Side-chain replacements in an antibody against a DUF4286 family protein

The target was a DUF4286 family protein from Gammaproteobacteria, possibly a single domain of it: MKSGKKTQTAYLIAFTNPLPGKEDEYNQWYDKVHLKEVVAIDGFISGRRFKLAPHQMGGAEHQYRYMVMYEVESGKSKTIIEKLVATMPGMRIDPVVDLAESPNFLVESIGDRYLK

The starting binder was an antibody Fv, with these heavy-chain and light-chain variable domains: VH: EVQLQESGPSLVKPSQTLSLTCSVTGDSVDVGLWSWIRKFPGNKLEYMGYINLDGDTYYHPSLKSRISITRDTSKNQYYLQLNSVTTEDTATYYCASLIEYVWGAGTTVTVSS VL: DIVLTQSPATLSVTPGDSVSLSCRASQSVHQLLHWYQQKSHESPRLLIKYVKKRLSGIPSRFSGSGSGTDFTLSINSVETEDFGMYFCQQLKSNPLTFGGGTKLEIK

Computed backbone of the complex, before any changes:
């Protein structure tokens, strides 16, 4: 028996920073343009942006102030990445984001969601 | 470990059609950005066009009336066809993956009577 | 089309010299600019993407800078293996275009 029927989830997690002095423009571009363009790619399900919270555990340098989590089709990591890269030349990329330092990670779930 | 290799004629007469094949190993041509680029005598590079994962193509505007890029997923190949060539189409032609940043070795095509 | 103008066309240097290669865009390309190296009888090799991100295996003597319309590839202490052609490429808009190249040659 399959509880919930869909226990496998996958995400593309991307970290970016605005260019110096461009934070407002960066957030407007991300919210109004970029998030929608990426989520429209076949294999993407949804996307949500995050900002680094004001309080963090100490001892680590926090290089990135912003993150996005895109939910993507599970088990298709190569195809998702290739579709994203193939689509990028047609996207609107405003001069507000540091593209040179923008790590991303595609992750697959390895367990059920554990609820308290 | 993606490898690309161009093949086709080294000599084509003016007004004929230039046809080149790119054979791909280590990846599938039905996903990604598969492109053709040429280098003219004098080292000028021109991005001719590409075919994307949806089968849609983009062509350089100066070539749009005479270029075609297609693929055959059963052979894992993609193709360049350039119609009505002139001596100005003499160049080294490269196939390349824009995702992997891997280029073929290039094939030199001379357009001459 | 976005035109990329590279200068100088030829740069003659002695191994050990430090050099800068210029790429200027006819309109802003933001950080959507890559640098390629092509040695004689070889395919172009991507060195740096997005202005300053070196690919794995590229020596740290290569560095990139700039944004918008003016970009520089710097090579600190040129080695004999560095001689060849260098091209910039923009990815901001179609058609994707290359600069005319700079030939780095031994003096």
């Amino acid at each position: 028996m399959k509880s919930g029927k869909k226990t496998q989830t996958a995400y593309l997690i991307a970290f970016t920073n605005p260019l110096p002095g461009k934070e407002d423009e960066y957030n407007q571009w991300y919210d109004k343009v970029h998030l929608k363009e990426v989520v429209a790619i076949d294999g993407f399900i949804s996307g949500r942006r995050f900002k680094l919270a004001p309080h963090q555990m100490g001892g680590a340098e926090h290089q990135y102030r912003y993150m996005v989590m895109y939910e993507v089709e599970s088990g298709k990591s190569k195809t998702i990445i290739e579709k994203l890269v193939a689509t990028m030349p047609g996207m609107r990329i405003d001069p507000v984001v540091d593209l040179a330092e923008s790590p991303n990670f595609l992750v697959e779930s390895i367990g059920d969601r554990y609820l308290k | 470990e993606v490898q690309l290799q161009e093949s086709g004629p080294s000599l084509v007469k003016p007004s004929q059609t230039l046809s080149l094949t790119c054979s791909v190993t280590g990846d599938s041509v039905d996903v990604g950005l598969w492109s053709w680029i040429r280098k003219f005598p004098g080292n000028k590079l021109e991005y001719m066009g590409y075919i994307n994962l949806d089968g849609d193509t983009y062509y350089h505007p100066s070539l749009k009336s005479r270029i075609s890029i297609t693929r055959d997923t059963s052979k894992n190949q993609y193709y360049l066809q350039l119609n009505s060539v002139t001596t100005e189409d003499t160049a080294t032609y490269y196939c390349a993956s824009l995702i992997e940043y891997v280029w073929g070795a290039g094939t030199t095509v001379t357009v001459s009577s | 089309d976005i035109v990329l103008t590279q200068s100088p066309a030829t740069l003659s240097v002695t191994p050990g010299d430090s050099v800068s290669l210029s790429c200027r865009a006819s309109q802003s390309v933001h950080q959507l600019l890559h640098w390629y190296q092509q040695k004689s009888h070889e395919s172009p090799r991507l060195l740096i993407k997005y202005v300053k991100k070196r690919l794995s295996g590229i020596p740290s003597r290569f560095s990139g800078s700039g944004s918008g319309t003016d970009f520089t590839l710097s090579i600190n202490s040129v080695e004999t293996e560095d001689f060849g052609m260098y091209f910039c490429q923009q990815l901001k808009s179609n058609p994707l275009t290359f600069g005319g190249g700079t030939k780095l040659e031994i003096k």

The site had two parts. The heavy chain faced a target helix running through Lys78, Glu82, Val85 and Ala86, while the light chain met the following loop, around Ile93 to Ala100. Numbering runs sequentially along each chain, without an antibody numbering scheme. Every structure and outcome here was computed, and none was measured at the bench. Each mutant was built on and compared with the baseline, the best design up to that point.

Light-chain H30V+Q31I was predicted to be deleterious. Light-chain His30 and Gln31 had hydrogen bonded to the target's backbone at Val97 and Leu99, respectively, and Gln31 also to Asp98. Valine and isoleucine side chains cannot make such bonds, which may be why the mutant had no reliable placement.

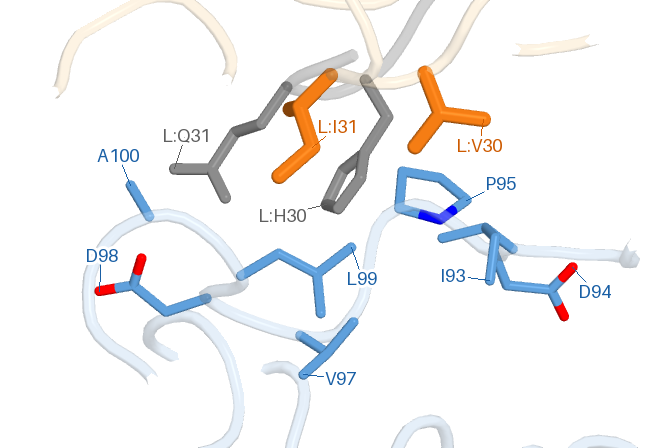
Light-chain H30V+Q31I beside target Pro95, Val97, Asp98 and Leu99, with old side chains in gray, new ones in orange and target residues in blue. Only one of the repeated predictions is pictured each time, with dashes for its possible hydrogen bonds; only those that persist from model to model count as bonds in the text.

Heavy-chain I99L + light-chain L32F was disfavored by the calculation. Heavy-chain Ile99 had rested on the target's Glu82 and Val85, and light-chain Leu32 on its Ile93 and Leu99. Both replacements stayed hydrophobic but changed shape, and the uncertain complex could not show which mattered.

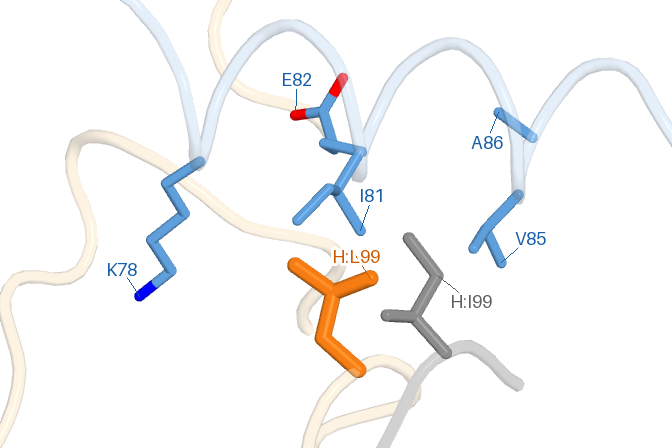
Heavy-chain I99L near target Glu82 and Val85.

Light-chain L32F alone was predicted to destabilize the complex. Again no dependable structure emerged, so this replacement was enough to do harm. The rigid ring may have suited the surface at target Ile93 and Leu99 less well than leucine.

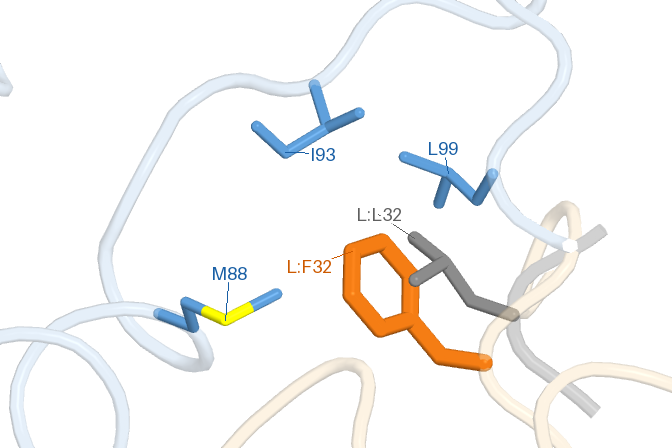
Light-chain L32F with target Met88, Ile93 and Leu99.

Light-chain H30W was also predicted to be deleterious. The histidine had lain against target Pro95 and Leu99 while bonding to the backbone. Tryptophan can donate a hydrogen bond too, but was perhaps too bulky here; its position remained unresolved.

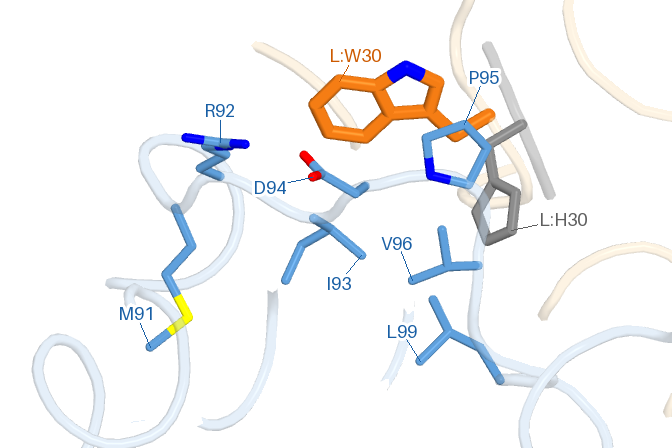
Light-chain H30W along target Ile93, Pro95 and Leu99.

The calculation disfavored heavy-chain D27S+L33A+I99L. Serine could not keep the salt bridge from heavy-chain Asp27 to target Lys78, and alanine shortened the side chain that had touched target Ala86. Either loss might have mattered, but the model offered no trustworthy geometry.

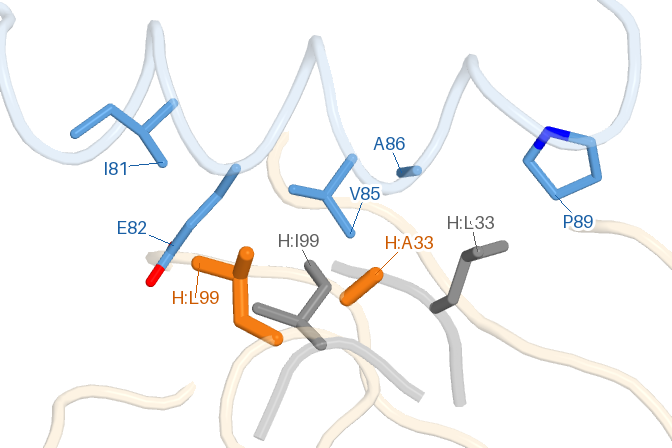
Heavy-chain I99L and L33A facing target Glu82, Val85 and Ala86.

Heavy-chain L33K+L53F + light-chain Y50M was predicted to destabilize the complex. The original side chains had covered target Ala86, Lys83 and the Leu99–Ala100 stretch, respectively. A charge arrived, one ring was added and another removed, and with the docking uncertain, none could be singled out.

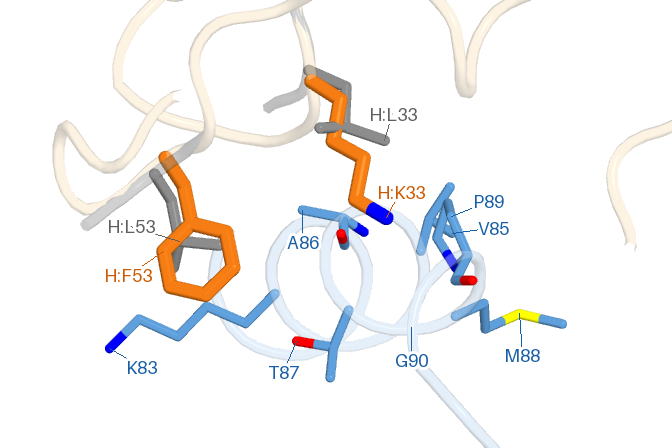
Heavy-chain L33K+L53F near target Lys83 and Ala86, with the mutant laid onto the earlier design's pose.

Light-chain H30N was predicted to be beneficial and became the baseline. Asparagine kept the contact with target Pro95, let go of Leu99, and hydrogen bonded to the backbone of Ile93 and Asp94 instead of Val97. Light-chain Gln31 picked up the Val97 backbone, and heavy-chain Leu33 and Leu53 settled against target Glu82. Taken with the valine and tryptophan mutants, this suggested that the loop's exposed backbone preferred a compact, polar partner.

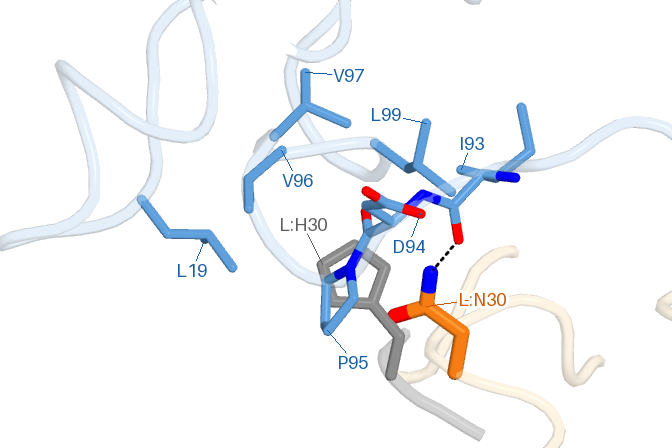
Light-chain H30N beside target Ile93, Asp94, Pro95 and Val97.

Heavy-chain I99L + light-chain K52R+L91S was strongly favored by the calculation, and all three replacements were carried forward. Heavy-chain Ile99 had by now lain on target Ile81 and Glu82; leucine spanned Lys78, Glu82 and Val85. Light-chain Arg52 retained the lysine's contact with target Ala100 and added a salt bridge to Asp98, plausibly through the reach of its guanidinium group. Light-chain position 91 only grazed target Pro89, before and after. The credit could not be divided, particularly as I99L had also appeared in disfavored mutants.

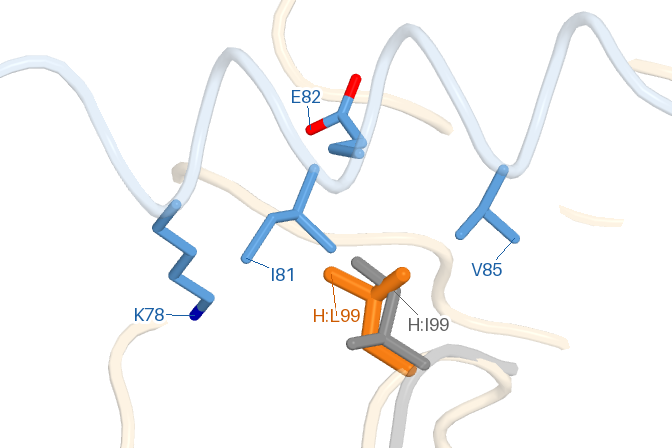
Heavy-chain I99L against target Lys78, Ile81, Glu82 and Val85.

Heavy-chain Y50H + light-chain Y50V+K92R was predicted to be strongly deleterious. The heavy-chain histidine lost the tyrosine's faint contact with target Ala86. The light-chain valine still touched target Leu99 and Ala100, though with a smaller side chain. Light-chain position 92 traded a backbone-to-backbone hydrogen bond with target Gly90 for a bond to the Pro89 backbone, and heavy-chain Leu99 left target Lys78. Several of these changes may have contributed.

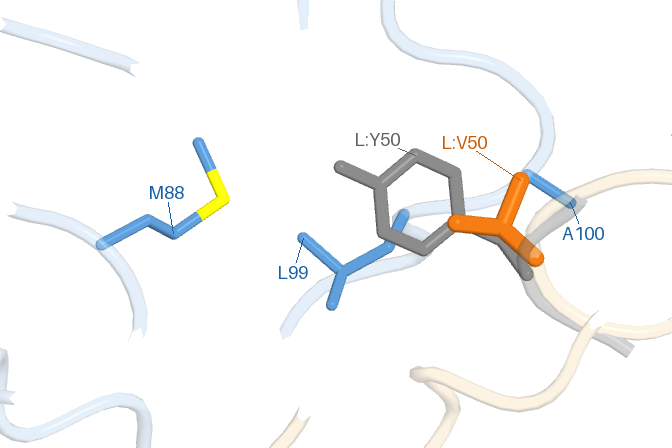
Light-chain Y50V near target Leu99 and Ala100.

Light-chain L32F, on this newer baseline, was disfavored. Where leucine had touched only target Leu99, phenylalanine reached Met88 and Ile93 as well. However, hydrogen bonds disappeared from heavy-chain Ser28 to target Lys78, from light-chain Asn30 to target Asp94, and from light-chain Lys92 to target Gly90. The ring apparently bought its extra packing by disturbing the surrounding fit.

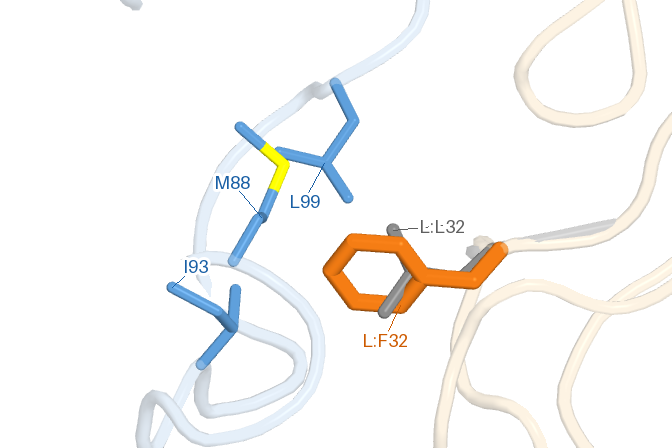
Light-chain L32F among target Met88, Ile93 and Leu99.

Light-chain N94W was predicted to destabilize the complex greatly. Like the asparagine, the tryptophan merely brushed target Pro89, while heavy-chain Ser28 and light-chain Asn30 lost their bonds to target Lys78 and Asp94. In this setting, the added bulk seemed to shift the interface without finding a surface to rest on.

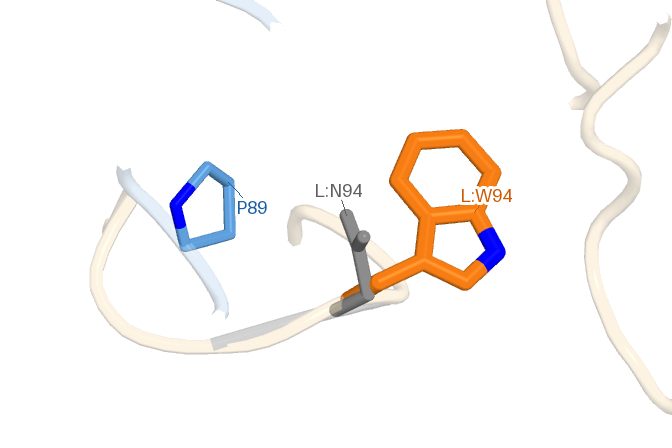
Light-chain N94W next to target Pro89.

The calculation strongly disfavored heavy-chain L99Y + light-chain S91M. The tyrosine kept only target Val85 of the leucine's partners, and the methionine remained as marginal to target Pro89 as the serine had been. Heavy-chain Ser28 and Val31 lost backbone hydrogen bonds to target Lys78, and heavy-chain Leu33 came off Glu82. The losses clustered on the helix, pointing to the tyrosine, although it was not tested alone.

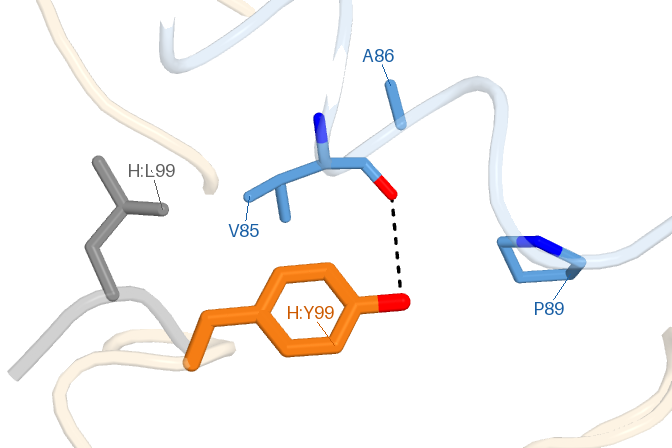
Heavy-chain L99Y near target Val85 and Ala86, with the old binder laid onto the new pose.

Heavy-chain L53I+D54R + light-chain Y50T was predicted to be highly deleterious. Heavy-chain Leu53 had contacted target Thr79, Glu82 and Lys83, and heavy-chain Asp54 had formed a salt bridge with Lys83. Arginine would face that lysine with a like charge, and threonine removed the ring over target Leu99 and Ala100. With no credible complex modelled, these remained possible causes only.

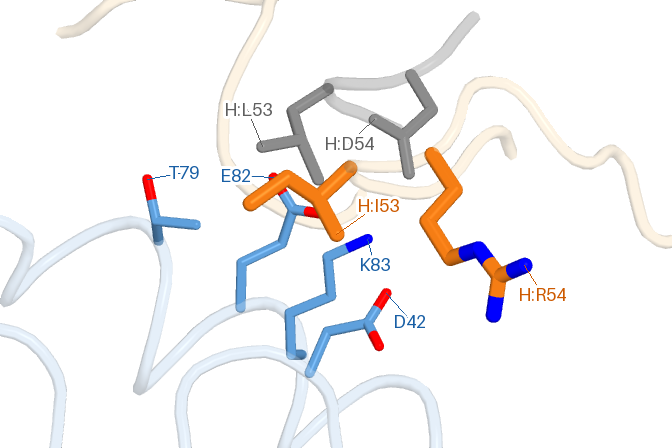
Heavy-chain L53I+D54R near target Asp42, Thr79, Glu82 and Lys83, with the mutant laid onto the earlier design's pose.

Heavy-chain L53S + light-chain N94W was predicted to stabilize the complex greatly and became the baseline. Serine gave up the leucine's packing but kept its backbone hydrogen bond to target Glu82 and added one from the side chain. The tryptophan now lay on target Ala86 and Pro89 and bonded to the Ala86 backbone. Heavy-chain Val31 gained target Thr79, although heavy-chain Asp54 drew near the like-charged target Asp42. Since N94W alone had been strongly disfavored on the same baseline, the serine made the difference, perhaps by letting the helix sit where the tryptophan could engage it. Whether serine would have helped alone was not tested.

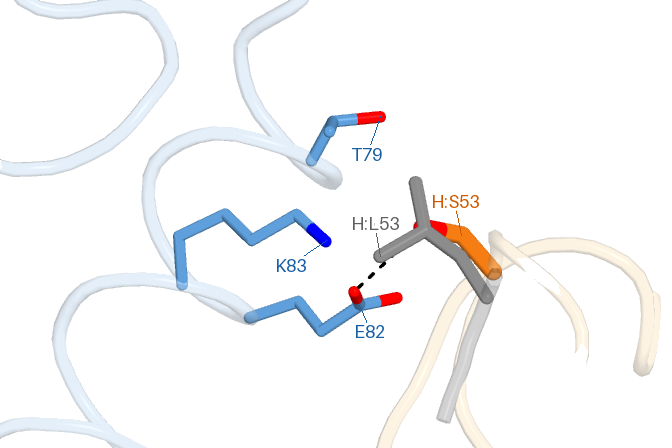
Heavy-chain L53S with target Thr79, Glu82 and Lys83.

Heavy-chain G32D+Y50E was disfavored by the calculation. The glycine's backbone had hydrogen bonded to target Glu82, whereas the aspartate hardly touched it; position 50 stayed peripheral to target Ala86. Light-chain Leu32 gained target Ile93, but light-chain Trp94 lost Ala86 and heavy-chain Val31 lost its bond to Lys78. Added negative charge near Glu82 was a plausible cause.

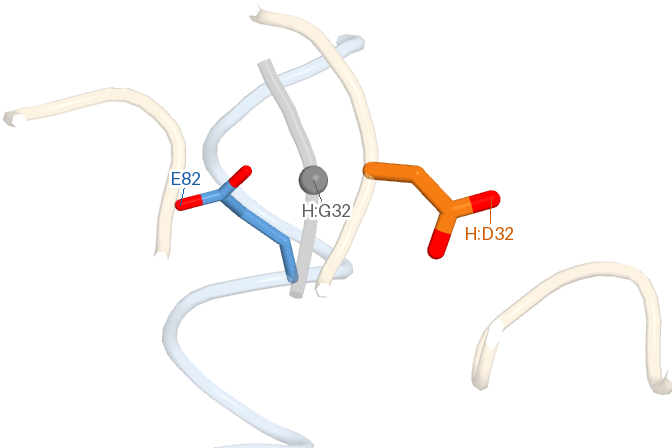
Heavy-chain G32D beside target Glu82.

Light-chain K53E was predicted to be neutral, and the baseline was kept. The lysine's salt bridge with target Glu101 gave way to packing on that residue and a hydrogen bond to its backbone, while contact with Ala100 persisted. The new contacts may have offset the lost charge pair.

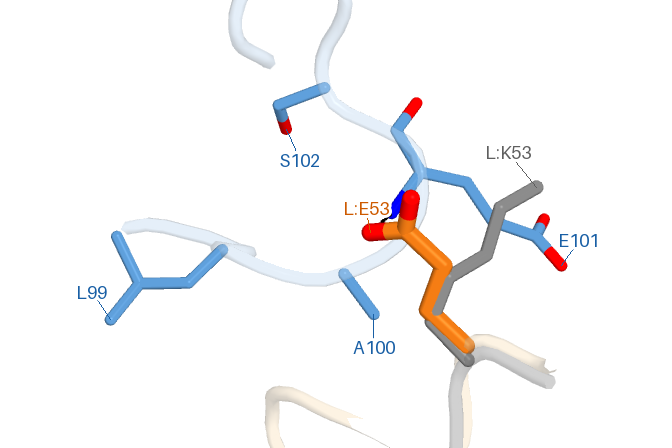
Light-chain K53E near target Ala100 and Glu101.

The best design thus carried heavy-chain L53S+I99L and light-chain H30N+K52R+L91S+N94W. It was strongly favored over the start, with a confidently predicted interface, and its sequence was: VH: EVQLQESGPSLVKPSQTLSLTCSVTGDSVDVGLWSWIRKFPGNKLEYMGYINSDGDTYYHPSLKSRISITRDTSKNQYYLQLNSVTTEDTATYYCASLLEYVWGAGTTVTVSS VL: DIVLTQSPATLSVTPGDSVSLSCRASQSVNQLLHWYQQKSHESPRLLIKYVRKRLSGIPSRFSGSGSGTDFTLSINSVETEDFGMYFCQQSKSWPLTFGGGTKLEIK

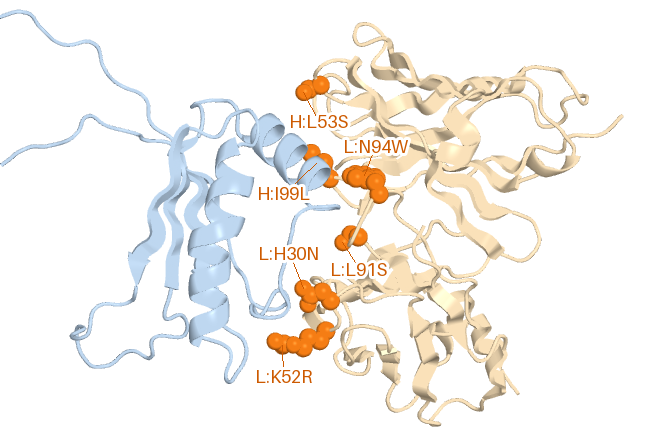
The whole final complex, with the target in pale blue, the binder in pale orange and the side chains that differ from the start as orange spheres.

So what did this target want? Along its helix, the predictions favored an aliphatic side chain at heavy-chain 99, lying across target Lys78 to Val85, and small residues at heavy-chain 32 and 53 hydrogen bonding to Glu82. The serine at 53 was favored together with light-chain Trp94 over target Ala86 and Pro89. Heavy-chain Asp27 and Asp54 paired with the target's Lys78 and Lys83, though neither was tested alone.

Along the loop, the predictions favored compact amides at light-chain 30 and 31 to meet the target backbone, and leucine at light-chain 32. The best design also had light-chain Tyr50 over target Leu99 and Ala100, and light-chain Arg52 against Asp98, while light-chain 53 tolerated either charge. The calculations argued against large rings at light-chain 30 and 32 and against light-chain Trp94 without its serine partner. Less directly, they argued against tyrosine at heavy-chain 99, an acid beside target Glu82, and extra packing gained at the expense of backbone hydrogen bonds.